User: The target is a DUF6471 domain-containing protein from Sphingomonadales: MPVSYQMPSDRREWQHFVRAYLKAIMLLRGFTYQTLSEALSSKLGVEMHADQLRKLIHRGAFKAEFLLQCAVAMGIESLDMPRFESLTERGKR

The starting antibody Fv is: VH: EVQLVESGGGLVQPGGSLRLSCAASGFTFNYYFMHWVRQAPGKGLEWVASIDAFLIEIYYADSVKGRFTISADTSKNTAYLQMNSLRAEDTAVYYCARADKFESDAFDYWGQGTLVTVSS VL: DIQMTQSPSSLSASVGDRVTITCRASQSIGNDLAWYQQKPGKAPKLLIYSASSLQSGVPSRFSGSRSGTDFTLTISSLQPEDFATYYCQQDYSLPLTFGQGTKVEIK

What is the site like?

Reply: It is mostly helical and rich in positive charge, with target Arg12, Arg19, Lys23, Arg54, Lys55 and Arg59 alongside His16 and His58. All structures and outcomes here come from computation rather than measurement. Numbering is sequential along each chain, and antibody residues are marked VH or VL.

User: VH Phe33 rests against target His58. Does VH F33A do anything to binding at all?

Reply: Yes, it is predicted to strengthen it, and this variant becomes the running best. Alanine makes no steady contact, but VH Leu55 now meets target His58, and the VH Tyr31 backbone hydrogen-bonds to target Arg19, which loses its salt bridge to VH Asp52. Removing the ring may let the loops settle differently.

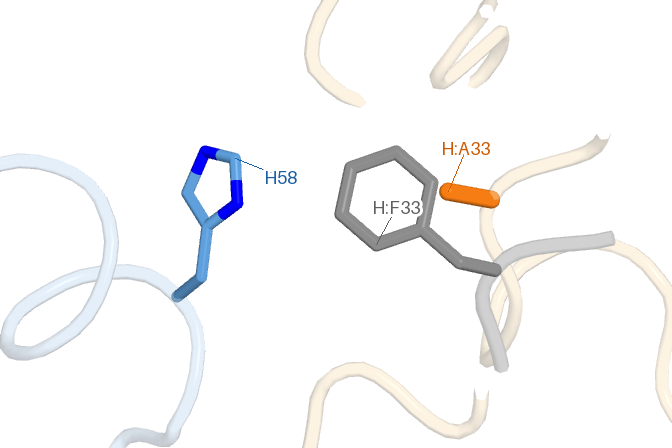
VH F33A beside target His58, with the old side chain gray, the new one orange and target residues blue. Each close-up shows one of several predicted models, with close polar atoms joined by dashes; the discussion ignores those that don't recur across predictions.

User: VH Asp100 forms a salt bridge with target Arg12. Tell me whether the VH D100H variant gains or loses affinity.

Reply: It loses predicted affinity. Histidine finds no lasting partner, probably because a largely neutral ring cannot replace a carboxylate opposite arginine.

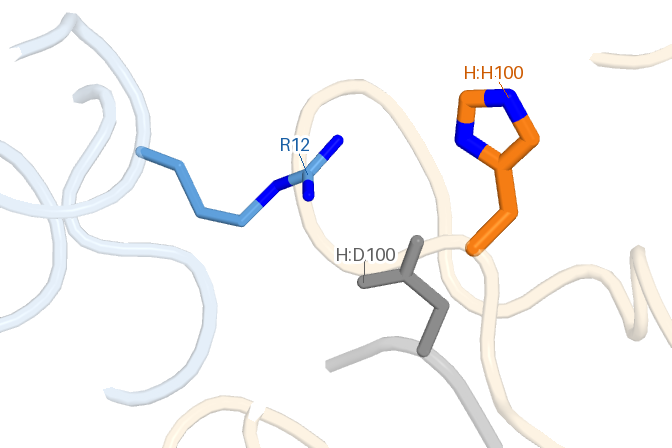
VH D100H with target Arg12.

User: VH Leu55 lies against target Lys23 and His58. Relative to the running best, would VH L55V be expected to raise or lower binding?

Reply: Lower it, most likely. Valine keeps target Lys23 but loses His58. One carbon shorter, it seems unable to span both.

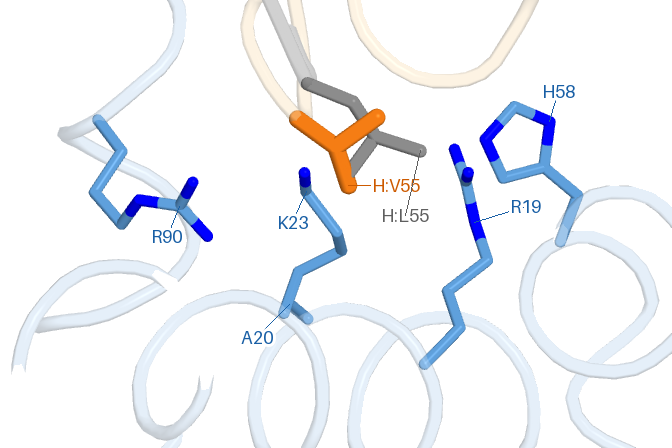
VH L55V with target Arg19, Ala20, Lys23 and His58.

User: VH Asn30 only grazes target His16, Arg19 and Thr88. Does VH N30D affect binding?

Reply: Not really; the prediction is neutral, so the edit is not kept. Aspartate still just brushes target His16 and Arg19, perhaps too loosely for its charge to count.

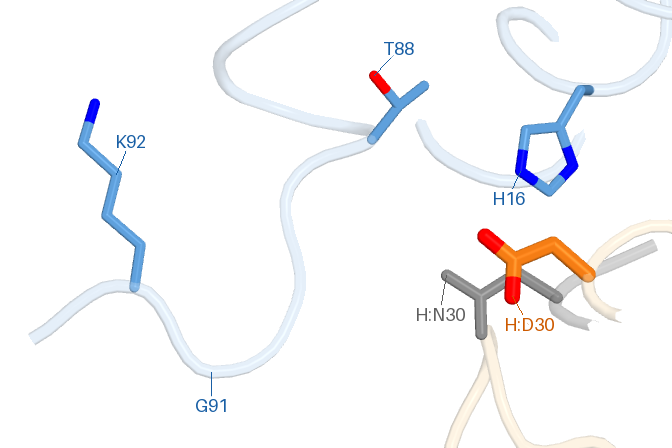
VH N30D with target His16 and Thr88.

User: VH Phe54 sits against target His16, Ala20, Leu87 and Thr88. Does pairing VH F54S with VH N30D gain or lose affinity?

Reply: Neither; computed affinity is about the same, and the running best stands. Serine only skims target His16 and the aspartate stays peripheral, while VH Leu55 picks up target Arg19 and Ala20. That added packing may offset the missing ring.

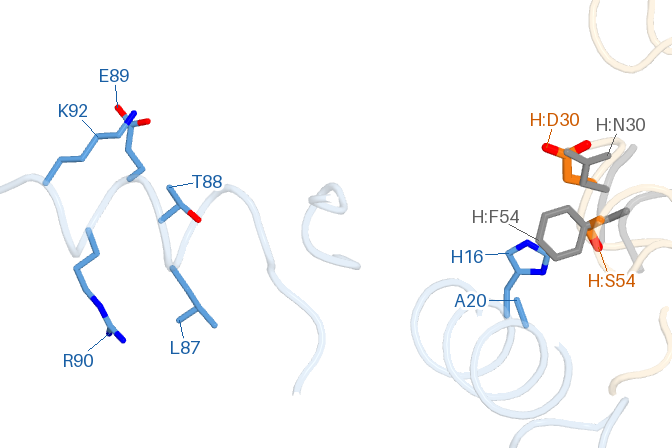
VH F54S and VH N30D with target His16, Ala20, Leu87 and Thr88.

User: VH Phe102, in CDR-H3, nestles among target Arg12, Gln15, His16 and Arg19. Would VH F102G be expected to raise or lower binding?

Reply: Lower it, most likely. Glycine has only faint contact with target Arg19 and Arg59. It offers no side chain to cover the helix, and it may also loosen the loop.

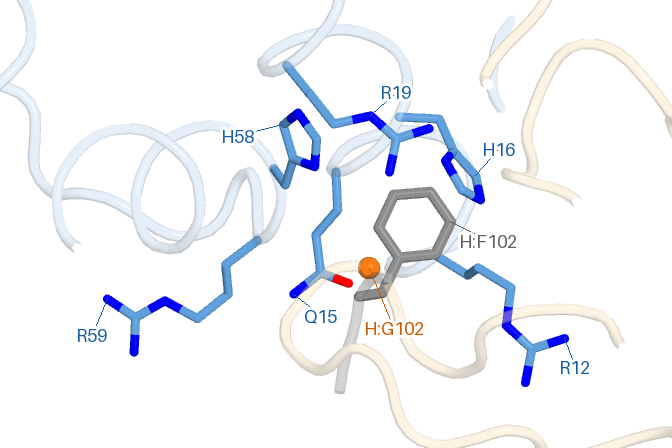
VH F102G with target Arg12, Gln15, His16, Arg19 and Arg59.

User: VH Lys101 leans on target His58. Does VH K101S make any difference?

Reply: Yes, it strengthens modelled binding and joins VH F33A in the running best. Serine lightly touches target Arg19, His58 and Arg59, and VL Leu94 gains a backbone hydrogen bond to target Asp51. The lysine lies near target Arg19 in the starting design, so relief of charge repulsion is a plausible reason.

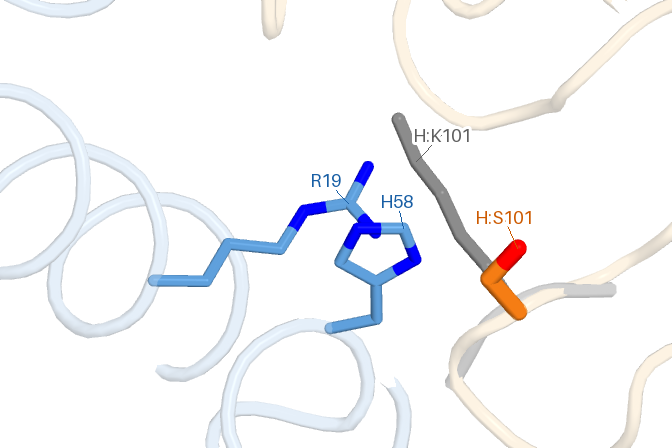
VH K101S with target Arg19 and His58.

User: VH Ala106 has no steady contact with the target. Tell me whether the VH A106G variant gains or loses affinity.

Reply: It is predicted to lose affinity. Glycine makes no steady contact either. Elsewhere, VH Asp105 loses a salt bridge to target Arg54 while other polar contacts appear, so the contacts offer no clear explanation.

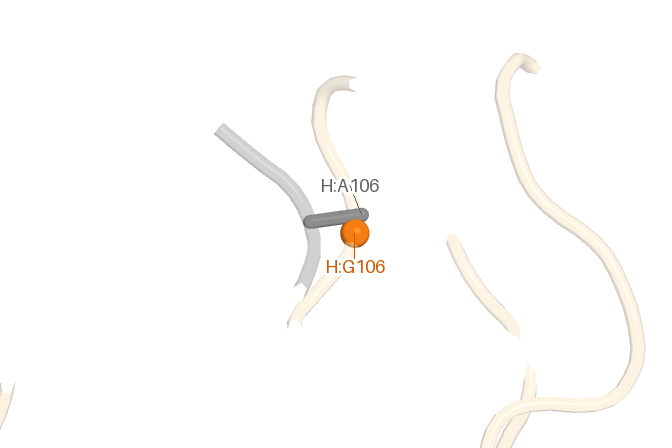
VH A106G, with no target residue close enough to draw.

User: Back to VH Leu55, which still touches target Lys23 and His58. Would VH L55A raise or lower binding?

Reply: Lower it, and by a large predicted margin. Alanine holds only target Lys23, and neighbouring VH Phe54 slips off target Leu87 and Thr88. Together with the valine result, this suggests that the cost grows as the side chain shrinks.

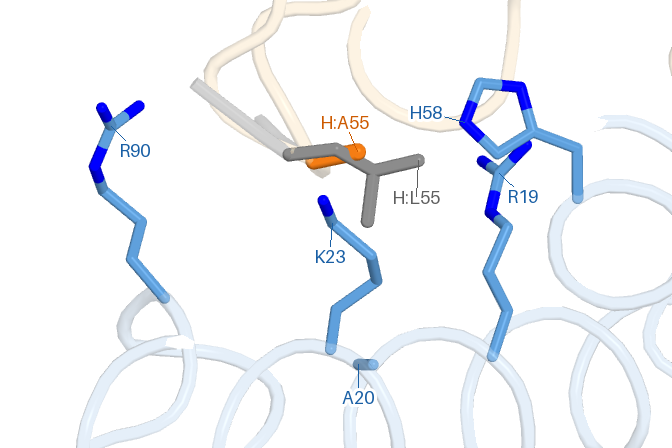
VH L55A with target Arg19, Ala20, Lys23 and His58.

User: Neither VH Ala99 nor VH Ala106 steadily touches the target. Do VH A99F and VH A106G together do anything to binding?

Reply: Yes, they are predicted to strengthen it, and both enter the running best. Neither new residue has a steady target contact, but target Arg59 gains a backbone hydrogen bond from VH Phe102 and a salt bridge from VH Asp105, which leaves target Arg54. The pair may reshape CDR-H3. Since the glycine alone does worse, the phenylalanine appears to help in its company, though whether it would help alone is unknown.

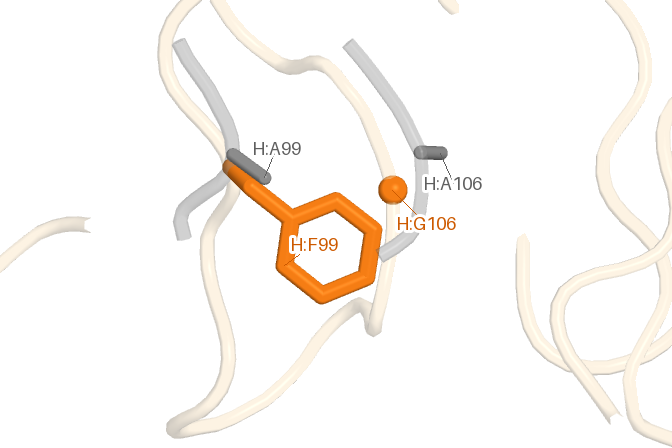
VH A99F and VH A106G, with no target residue near enough to draw.

User: VH Phe102 now adds backbone hydrogen bonds with target Gln15 and Arg59 to its packing, and VH Leu55 retains target Lys23 and His58. Does combining VH L55I and VH F102P gain or lose affinity?

Reply: It loses a great deal of predicted affinity. Isoleucine keeps both partners and adds target Ala20. Proline touches target Gln15 and Arg59, but both hydrogen bonds go, along with the other packing. Its rigid backbone and missing amide hydrogen make it the likelier cause, though this variant cannot separate the two edits.

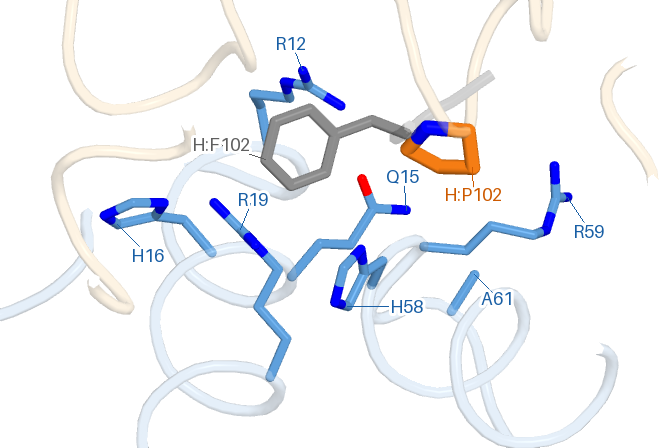
VH F102P with target Arg12, Gln15, His16, Arg19 and Arg59.

User: VH Glu103 makes a backbone hydrogen bond to target Arg59. Would VH E103D be expected to raise or lower binding?

Reply: Neither; it would likely leave binding unchanged, so glutamate stays. Aspartate instead forms salt bridges with target Arg11 and Arg12. The trade may be even because exposed charges must shed water to pair.

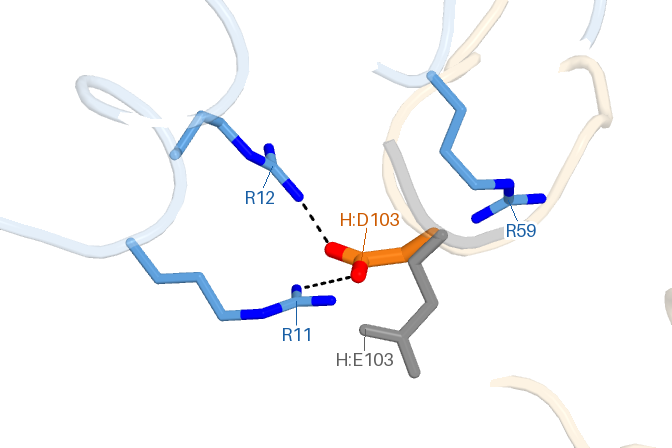
VH E103D with target Arg11, Arg12 and Arg59.

User: VH Asp105 has a salt bridge to target Arg59. Does VH D105Y change binding at all?

Reply: Yes, it weakens it in the prediction. Tyrosine lies along target Lys55 and Arg59 and hydrogen-bonds to that lysine's backbone, while VH Glu103 loses its bond to target Arg59. The extra packing apparently cannot repay the lost polar pairing.

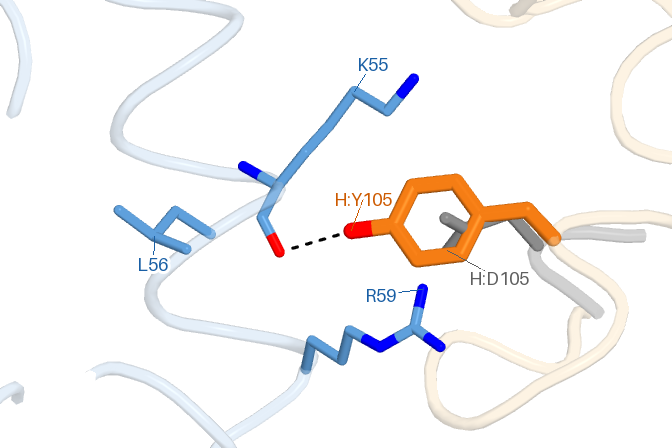
VH D105Y with target Lys55, Leu56 and Arg59.

User: VH Asp52 is only just in contact with target Arg19. Tell me whether the VH D52R variant gains or loses affinity.

Reply: Its computed affinity falls sharply. The complex cannot be modelled reliably, so there are no new contacts to interpret. A long, positive side chain could plausibly crowd and repel this basic surface.

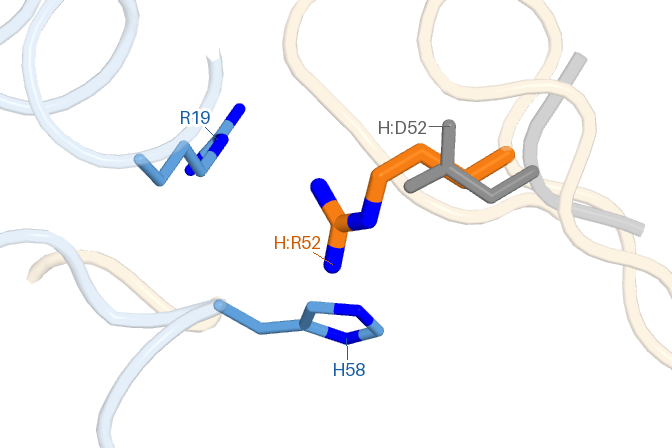
VH D52R with target Arg19 and His58.

User: VH Glu57 forms a salt bridge with target Lys23 and hydrogen bonds with target Tyr33 and His58. Would VH E57D be expected to raise or lower binding?

Reply: Neither; predicted binding is much the same, and the edit is not carried forward. Aspartate preserves all three interactions, suggesting that the carboxylate matters more than its reach.

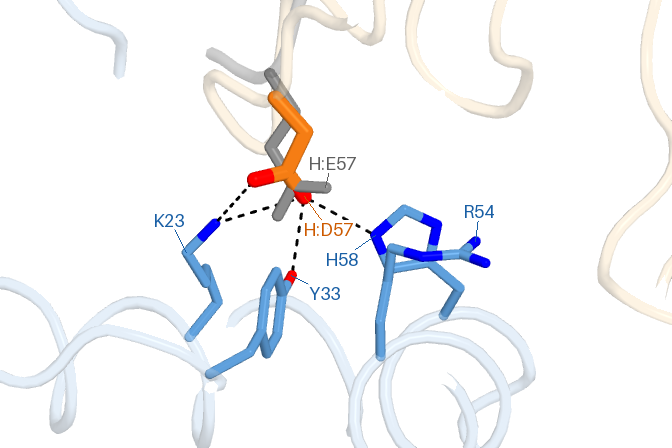
VH E57D with target Lys23, Tyr33, Arg54 and His58.

User: Which design is best overall?

Reply: The variant carrying VH F33A, A99F, K101S and A106G, with VL unchanged, which is predicted to bind far better than the start: VH: EVQLVESGGGLVQPGGSLRLSCAASGFTFNYYAMHWVRQAPGKGLEWVASIDAFLIEIYYADSVKGRFTISADTSKNTAYLQMNSLRAEDTAVYYCARFDSFESDGFDYWGQGTLVTVSS VL: DIQMTQSPSSLSASVGDRVTITCRASQSIGNDLAWYQQKPGKAPKLLIYSASSLQSGVPSRFSGSRSGTDFTLTISSLQPEDFATYYCQQDYSLPLTFGQGTKVEIK

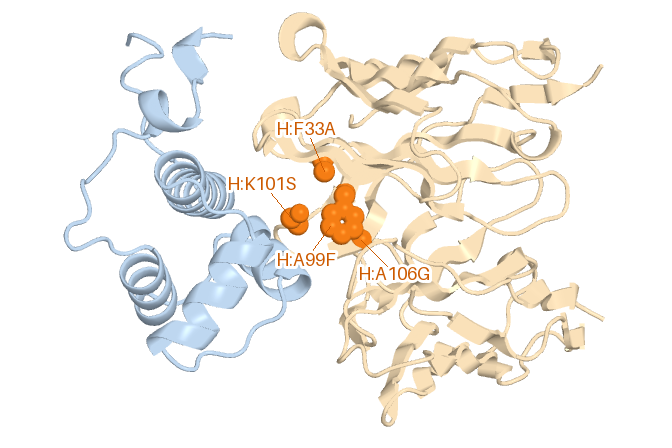
The final complex, with the target pale blue, the binder pale orange and side chains that differ from the start as orange spheres.

User: What does this target want from a binder?

Reply: The predictions favor acidic residues facing its basic surface: aspartate at VH 100 and 105, and either acid at VH 57 and 103. VL Asp32 and Asp91 also pair with target Lys55, though no variant tests them. For packing, they favor leucine at VH 55, spanning target Lys23 and His58, and phenylalanine at VH 102, whereas the ring at VH 54 appears replaceable, at least alongside VH N30D. They also prefer small, uncharged residues at VH 33 and 101, and VH Phe99 together with Gly106, possibly for loop shape.

They disfavor positive charge at VH 52 or 101, shorter side chains at VH 55, glycine and probably proline at VH 102, losing the acid at VH 100 or 105, and VH Gly106 without Phe99.